The target was an Fe-S oxidoreductase from Bacillales, possibly a single domain of it: MKFEIDEDAKQWIQSKGGQLMVKIVGVNACCAPGVQELLTLVGKPKDIGNYYEFRVGGLLIYVQRHITRKEKLILKLSGFGFFKAISVKIV

The starting design was a 91-residue minibinder: NLSSPFVRTYSADVVLVSDEGEEDSTTAELFVDENGNELLLRLPPSEDDVIVMRFDKEAGDFEVLSDDGKNLKLRLFRKGWTATVYATRTN

A model of the two together, with the target as the first chain:
Amino acid sequence: MKFEIDEDAKQWIQSKGGQLMVKIVGVNACCAPGVQELLTLVGKPKDIGNYYEFRVGGLLIYVQRHITRKEKLILKLSGFGFFKAISVKIV
Amino acid sequence: NLSSPFVRTYSADVVLVSDEGEEDSTTAELFVDENGNELLLRLPPSEDDVIVMRFDKEAGDFEVLSDDGKNLKLRLFRKGWTATVYATRTN
Repeated sequence: MKFEIDEDAKQWIQSKGGQLMVKIVGVNACCAPGVQELLTLVGKPKDIGNYYEFRVGGLLIYVQRHITRKEKLILKLSGFGFFKAISVKIV
Repeated sequence: NLSSPFVRTYSADVVLVSDEGEEDSTTAELFVDENGNELLLRLPPSEDDVIVMRFDKEAGDFEVLSDDGKNLKLRLFRKGWTATVYATRTN
């Protein structure tokens, strides 16, 4: 699996402890129940056995196992006003 | 795609307040599980970017302020900010 992480996203993750989880959750989207969404959480997962650990640019990125079969994750610092979070996209 | 436990869908207005008192607002989609124990909040800050957040009632991540079946008002808690959600059922 490959990662693309913007420099400001790396710095933001480092400021929060240097660890990030990437996981998937199902939602009911309009007209398409069972749509899967990606989310990120700061820190180490409690259920570590369901994740693979990646060391990327001094960060620890924990990725849920079935996601790691994808080619690349793009992590960006995102938000509006004072609010900041890491968005994730699969390519 | 498989079905999702987040069976209740809402269109929402979200008002965020930082611990420093800065206020921002946005529109969002809100998804609530069958038992009302978990929420997903989907925020598209731009056309190409989405942030998804998960809130657990048992973890103290949110509280219900009012719920008449159509209109749902919530308080969300995160390190660094709180939010009030004004949601209207869409399904």

All structures and binding outcomes here were predicted by computation, and none was measured in an experiment.

The site had two main parts. A target loop presented Phe80, Phe82 and Phe83 to binder residues including Leu16, Leu43, Met53 and Trp81, while binder Asp49 hydrogen-bonded to nearby serines. The target's strands offered hydrophobic Val25, Val27 and Leu39 alongside charged Lys23 and Glu37. Each design below mutated the baseline, meaning the best binder so far, and was compared with it. Residues belong to the binder unless marked as the target's.

## Design 1

Three mutations came together: glutamate 22 to aspartate, serine 25 to proline and proline 45 to glutamate. Glu22 had rested against target Phe82 and Pro45 against target Gly79, while Ser25 grazed target Phe80. Computed binding went down sharply, and no reliable complex was predicted. Proline lacks a backbone NH and may have disrupted strand 2, although the other mutations could have contributed.

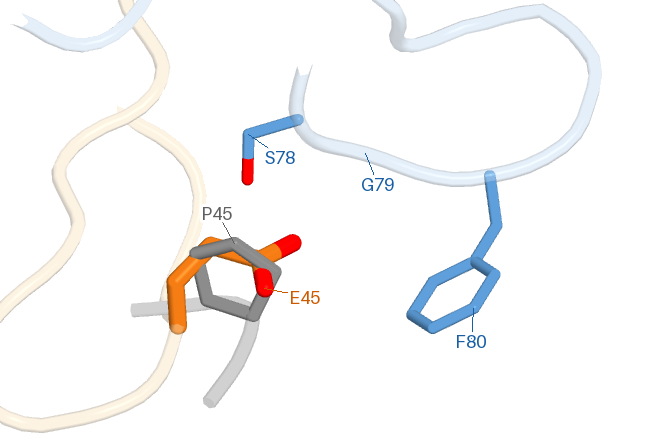
Proline 45 to glutamate near target Ser78, Gly79 and Phe80, with the old side chain gray, the new one orange and target residues blue. Only one of the repeated predictions is pictured each time, with dashes for its possible hydrogen bonds; the text follows the consensus of the predictions, so the two can differ.

## Design 2

Aspartate 24 to isoleucine was paired with glutamate 34 to aspartate. Asp24 had touched target Phe80 and Phe82 and hydrogen-bonded to the latter's backbone; Glu34 had no steady contact. Computed binding stayed about level, so the baseline stood. Ile24 lay against both rings, perhaps trading the hydrogen bond for hydrophobic contact of similar worth.

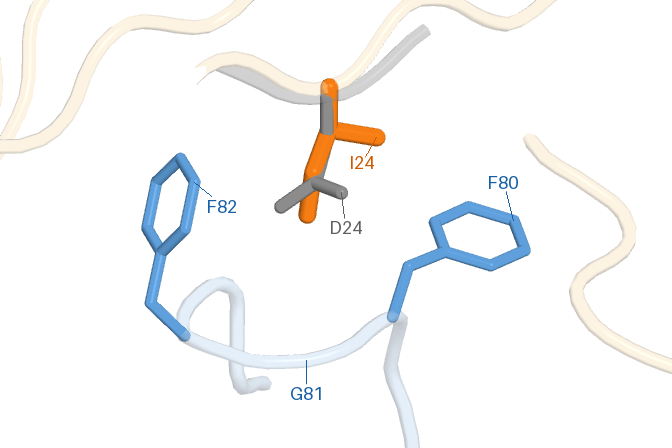
Aspartate 24 to isoleucine beside target Phe80, Gly81 and Phe82.

## Design 3

Aspartate 24 to isoleucine returned at the aromatic loop, now with asparagine 37 to arginine and arginine 54 to leucine. Asn37 had no steady partner, whereas Arg54, on strand 4, sat close to target Lys23. Computed binding went up, and all three mutations entered the baseline.

Leu54 met target Leu41, Ile24 again met both rings, and Arg37 made no lasting contact. Since Ile24 had brought no evident gain before, the likeliest explanation was that Leu54 replaced repulsion between positive charges with hydrophobic packing, though it was not tested alone.

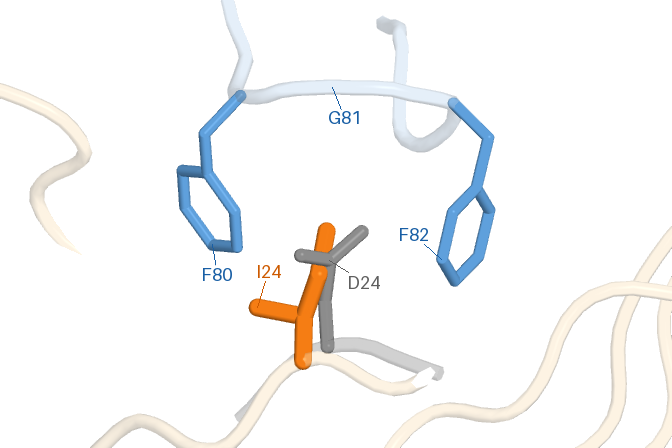
Aspartate 24 to isoleucine with target Phe80, Gly81 and Phe82.

## Design 4

This design changed methionine 53 to tryptophan and tryptophan 81 to leucine. Both original residues had touched target Phe83, and Trp81 also reached target Phe82. Computed binding fell steeply, and the pair was dropped. Both replacements still met target Phe83, but positions 81 and 16 lost target Phe82, suggesting that the redistributed bulk fitted the loop poorly.

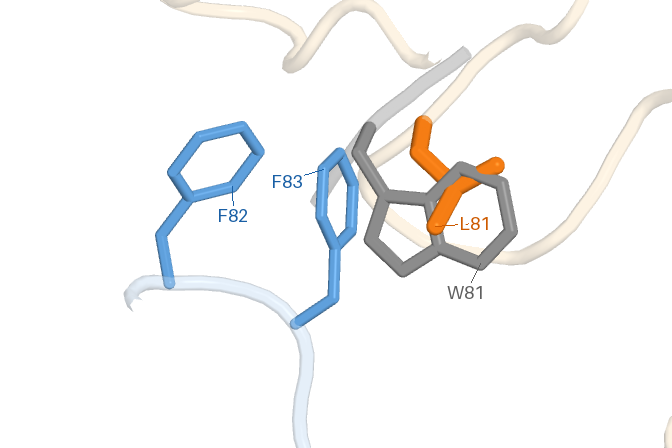
Tryptophan 81 to leucine beside target Phe82 and Phe83.

## Design 5

The mutations were phenylalanine 6 to tyrosine, leucine 16 to aspartate and arginine 42 to histidine. Phe6 had contacted target Val27, Leu16 had lain against target Phe82 and Phe83, and Arg42 had formed a salt bridge with target Glu37. A large drop in computed binding ruled the set out.

The binder shifted, pulling Ser18, Glu22 and Ile24 off target Phe82. Asp16 hydrogen-bonded to that residue's backbone but lost target Phe83, Tyr6 only brushed the target, and His42 touched target Glu37 without a salt bridge. Placing a charge among aromatic rings and losing an ion pair were both plausible costs.

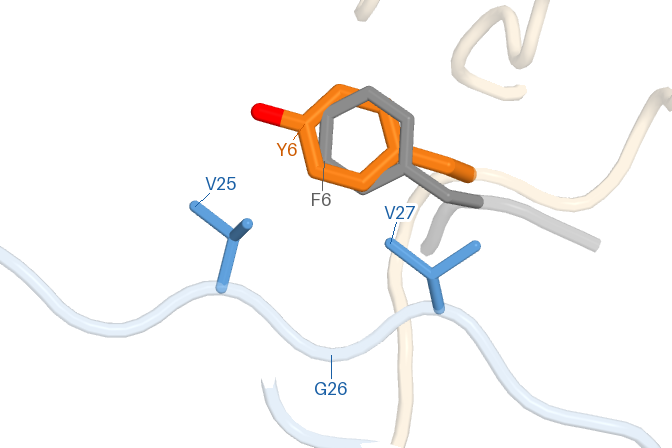
Phenylalanine 6 to tyrosine near target Val25, Gly26 and Val27.

## Design 6

Leucine 16 to asparagine, leucine 40 to alanine and leucine 54 to isoleucine altered residues that had touched, respectively, the target's Phe82 and Phe83, its Val25 and its Leu41. Computed binding went far down, leaving the baseline in place. The binder could not be placed with confidence, possibly because hydrophobic contact was weakened on both parts of the site at once.

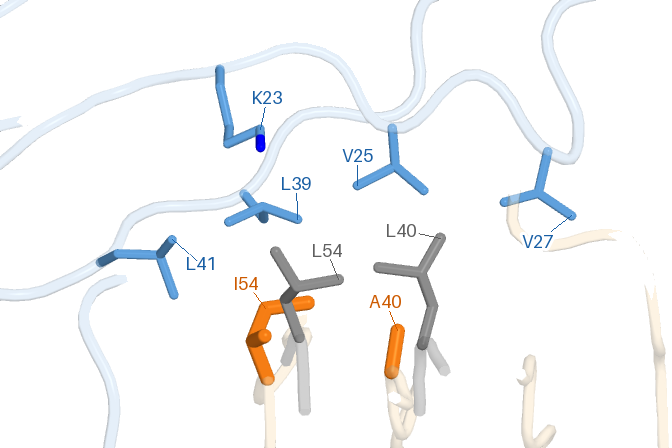
Leucine 54 to isoleucine and leucine 40 to alanine, with target Lys23, Val25, Val27, Leu39 and Leu41.

## Design 7

Leucine 43 to methionine accompanied aspartate 49 to asparagine. Leu43 had touched target Phe83, and Asp49 had hydrogen-bonded from its loop to target Ser78 and Ser87. Computed binding went down, and neither was kept. Met43 preserved the ring contact, but Asn49 lost both hydrogen bonds. The serine hydroxyls may have preferred a charged acceptor to a neutral amide.

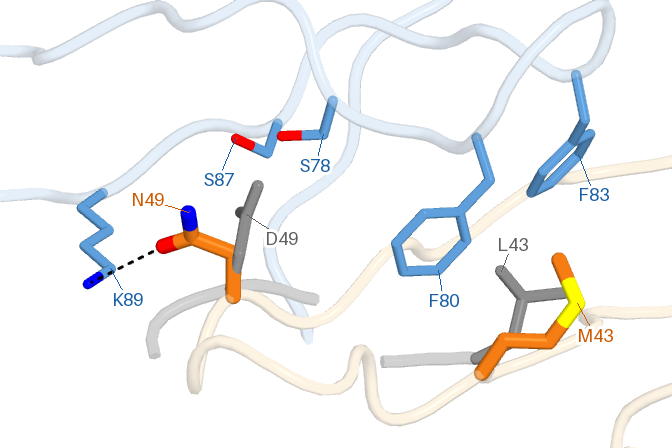
Aspartate 49 to asparagine and leucine 43 to methionine near target Ser78, Phe83 and Ser87.

## Design 8

Arginine 42 to lysine changed the partner of target Glu37, and valine 52 to threonine changed a neighbor of target Leu39. Computed binding hardly moved, and the baseline remained. Lys42 kept the salt bridge and Thr52 the packing, probably because the first conserved charge and the second shape.

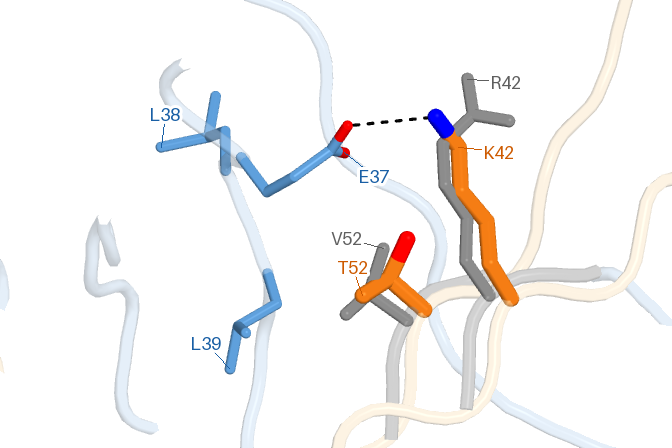
Valine 52 to threonine and arginine 42 to lysine beside target Glu37, Leu38 and Leu39.

## Design 9

Next came isoleucine 24 to valine and arginine 42 to valine. Ile24 had contacted target Phe80 and Phe82, while Arg42 paired with target Glu37. Computed binding declined, so both were discarded. Val24 still reached both rings, but Val42 had no steady contact, making the missing salt bridge the likelier cause.

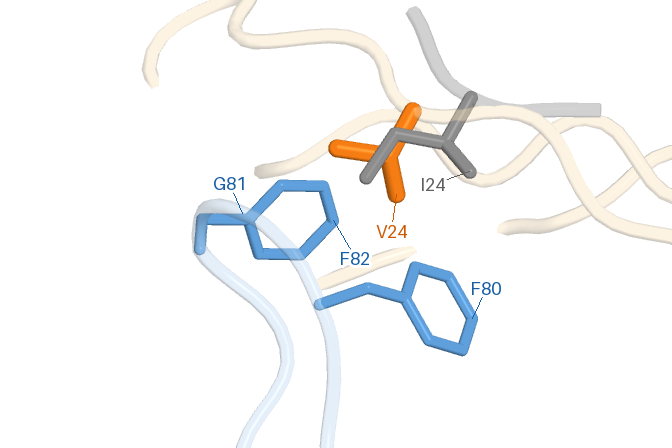
Isoleucine 24 to valine beside target Phe80, Gly81 and Phe82.

## Design 10

Threonine 9 to serine was combined with leucine 43 to serine. Thr9 had no stable target contact, and Leu43, on strand 3, had leaned on target Phe83. Computed binding rose, making this the baseline.

Ser43 still touched the ring. Asp49 lost its hydrogen bond to target Ser87 but settled against target Ser78, while Ile51 gained target Gly79 and Leu40 gained target Glu37. A smaller residue at 43 may have let the surfaces sit closer, although its effect was not separated from that of Ser9.

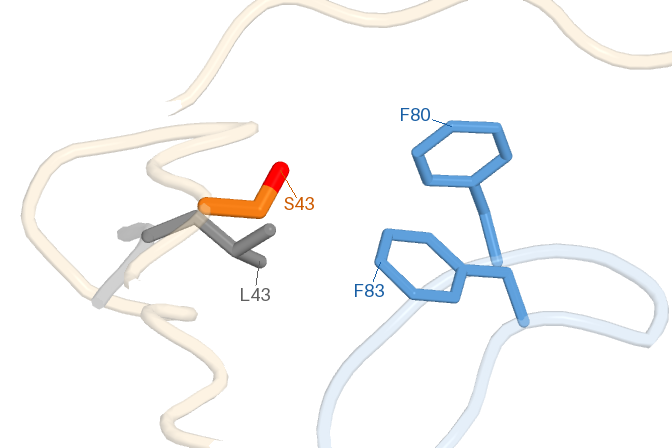
Leucine 43 to serine near target Phe80 and Phe83.

## Design 11

Valine 52 to asparagine and tryptophan 81 to methionine replaced side chains that had met target Leu39 and the target's Phe82 and Phe83, respectively. Computed binding dropped heavily, and the design was set aside without a dependable predicted complex. As in design 4, losing the broad tryptophan ring may have mattered, as may putting an amide against a leucine.

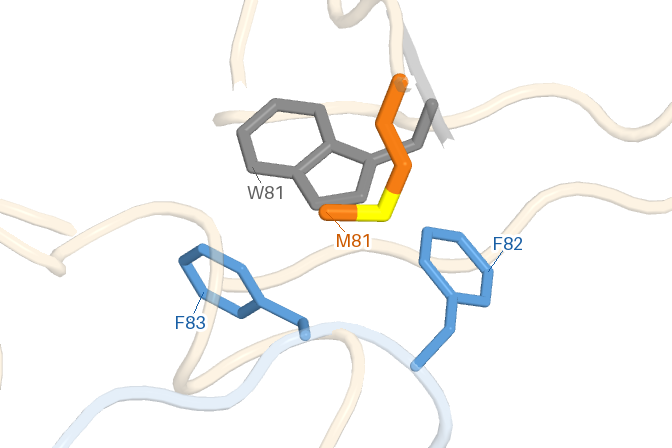
Tryptophan 81 to methionine near target Phe82 and Phe83, with the variant laid onto the earlier design's pose.

## Design 12

Near the amino terminus, the mutations were proline 5 to glycine and phenylalanine 6 to glutamine. Pro5 had skimmed the target; Phe6 had covered target Val25 and Val27 and made backbone hydrogen bonds to target Gly26 and Asn28. Computed binding was essentially unchanged, and the baseline was retained. Gln6 lost steady contact, but Leu2 reached target Val25, and Leu2, Ser3 and Gly5 supplied backbone hydrogen bonds. The terminus apparently compensated by pairing with the same target strand differently.

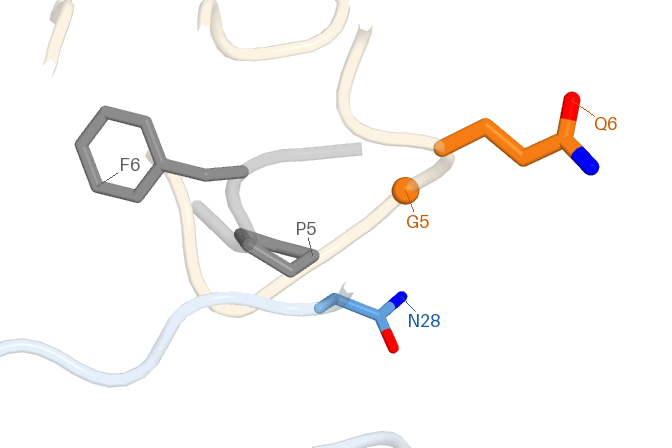
Phenylalanine 6 to glutamine and proline 5 to glycine near target Asn28, with the old binder laid onto the new pose.

## Design 13

Leucine 39 to valine, on strand 3, and alanine 59 to aspartate, in a loop, changed two residues without steady target contacts. Computed binding went up, and both were carried forward. Val39 remained uninvolved, whereas Asp59 formed a salt bridge with target Lys46. This added ion pair probably explained the gain.

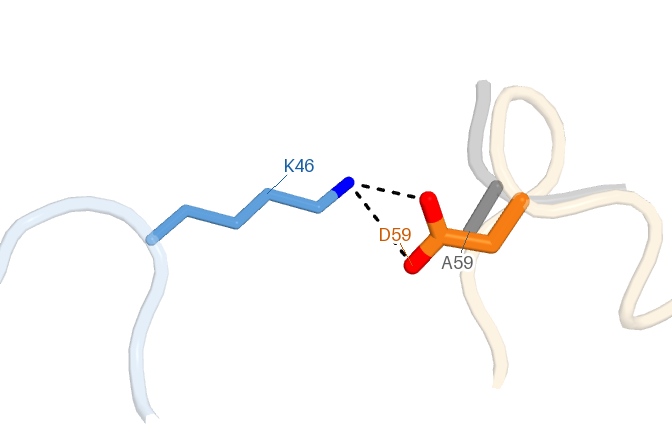
Alanine 59 to aspartate with target Lys46.

## Design 14

Leucine 30 to alanine and phenylalanine 62 to tryptophan also involved residues that had not engaged the target. Computed binding held about steady, and neither was adopted. The new side chains stayed off the interface too, which may explain the small effect despite their changes in size.

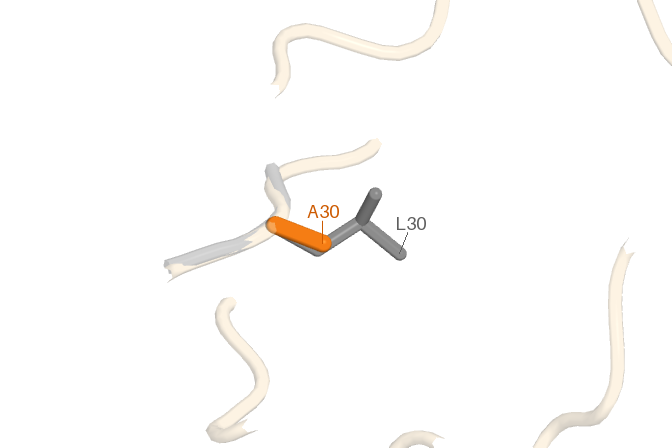
Leucine 30 to alanine, with no target residue close enough to draw.

## Design 15

Serine 18 to tyrosine was made with leucine 40 to valine. Ser18 had adjoined target Phe82, and Leu40 had spanned target Val25 and Glu37. Computed binding fell far below the baseline, which stood, and no trustworthy arrangement emerged. Tyrosine might have crowded the loop, or valine might have been too short, like alanine in design 6.

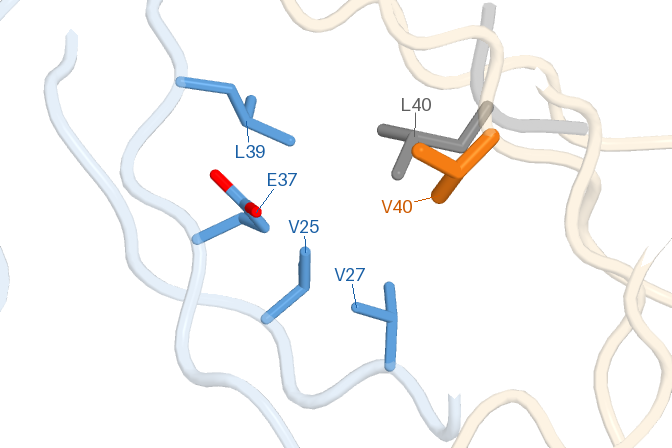
Leucine 40 to valine among target Val25, Val27, Glu37 and Leu39.

## Design 16

Two loop mutations followed, proline 5 to histidine and valine 50 to serine. Pro5 had rested on target Gly26, and Val50 had grazed target Ser78 and Ser87. With computed binding about the same, the baseline stayed. His5 made only glancing contact and Ser50 none that lasted, suggesting that neither side chain carried much of the interface.

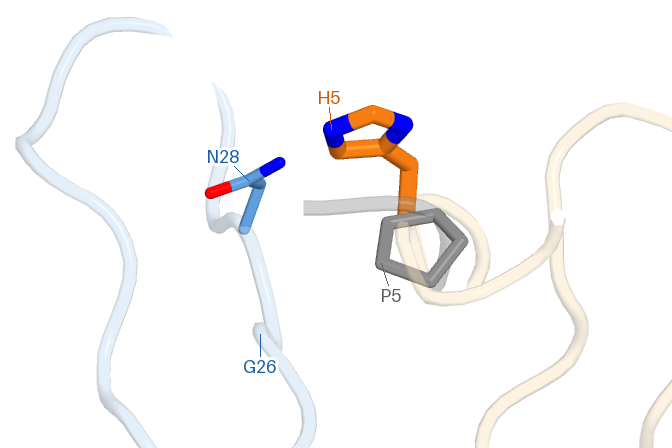
Proline 5 to histidine near target Gly26 and Asn28.

## Design 17

Arginine 42 to histidine reappeared, this time with lysine 79 to glutamine. Arg42 had bridged to target Glu37, while Lys79 had no regular partner. Computed binding went down, and the pair was rejected.

Gln79 hydrogen-bonded to the backbone of target Gly81, Phe82 and Lys84, but Leu16, Ser18 and Glu22 lost contacts with the target's rings. His42, usually uncharged, offered target Glu37 a hydrogen bond in place of the salt bridge. The new bonds apparently did not repay these losses.

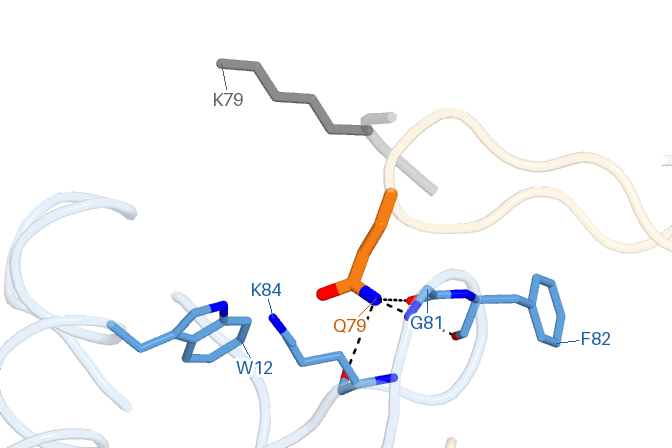
Lysine 79 to glutamine with target Trp12, Gly81, Phe82 and Lys84.

## Design 18

Glutamate 22 to methionine joined leucine 54 to phenylalanine. Glu22 had touched target Phe82, and Leu54 had lain against target Lys23 and Leu41. The result was lower computed binding, so the baseline held. Met22 kept its ring contact, but Phe54 retained only target Leu41, and Asp49 lost a hydrogen bond to target Gly79. A rigid ring may have fitted position 54 less well than leucine.

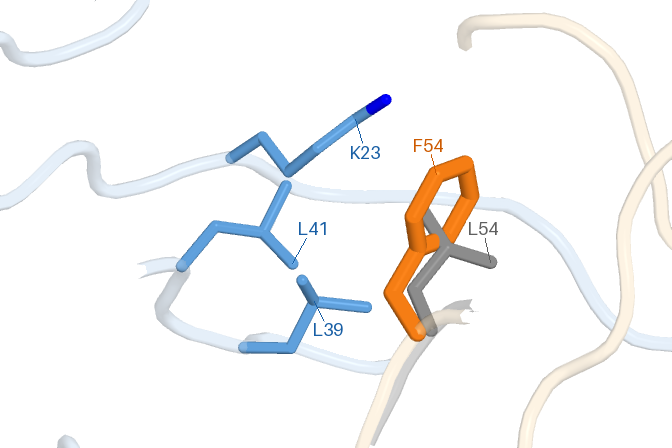
Leucine 54 to phenylalanine beside target Lys23, Leu39 and Leu41.

## Design 19

Proline 44 to phenylalanine, in a loop, came with leucine 74 to isoleucine, on strand 6. Neither original residue had steadily touched the target. Computed binding went up, and both joined the baseline.

The new residues made no steady contact either. Elsewhere, the Val50 backbone hydrogen-bonded to target Ser78, Val52 reached target Glu37 and Leu54 reached target Leu39, while Ile24 and Trp81 lost target Phe83. An indirect adjustment of the fold was possible, but the contacts did not clearly explain the gain.

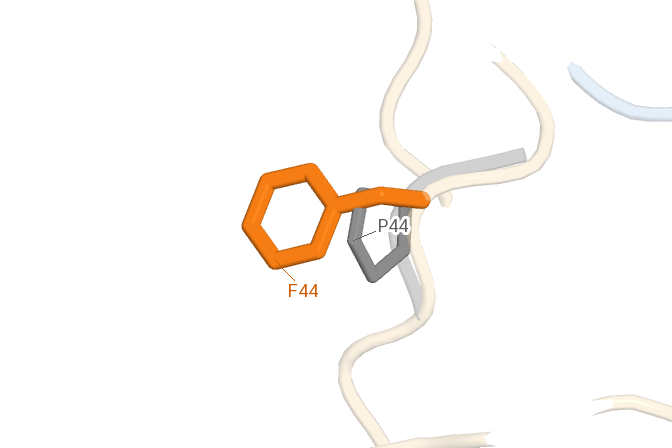
Proline 44 to phenylalanine, with no target residue close enough to draw.

## What the predictions favored

Design 19 was the best overall, with computed binding far above that of the start: NLSSPFVRSYSADVVLVSDEGEEISTTAELFVDENGREVLLRSFPSEDDVIVMLFDKEDGDFEVLSDDGKNLKIRLFRKGWTATVYATRTN

It carried Ile24, Arg37 and Leu54 from design 3, Ser9 and Ser43 from design 10, Val39 and Asp59 from design 13, and its own Phe44 and Ile74.

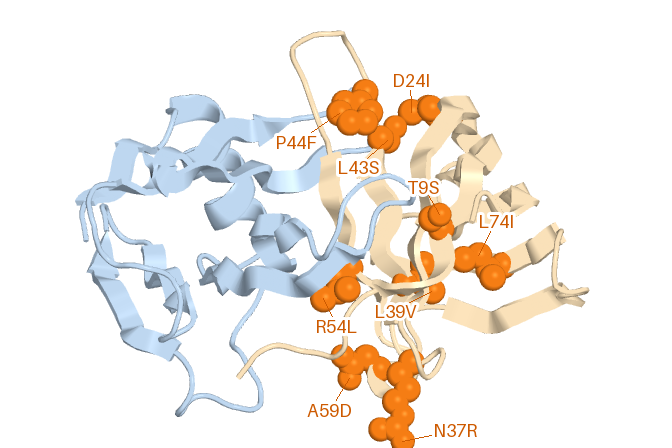
The final complex, with the target pale blue, the binder pale orange and side chains that differ from the start as orange spheres.

Because mutations came in groups, the preferences of single positions remained inferences. The predictions favored a largely hydrophobic cradle for the target's three loop phenylalanines, built from Leu16, Ile24, Ile51, Met53 and a large aromatic at 81, with small serines at 18 and 43. On the target's strands, they favored leucines at 40 and 54 and a valine-shaped residue at 52. Phe6 could be replaced when neighboring residues took over its packing and backbone pairing.

Around these surfaces, the favored polar groups were arginine or lysine at 42 for target Glu37, aspartate at 59 for target Lys46, and aspartate at 49 for target Ser78. The predictions argued against a positive charge beside target Lys23, polar residues at 16, shorter side chains at 40 or 81, a neutral residue at 42, and proline within strand 2.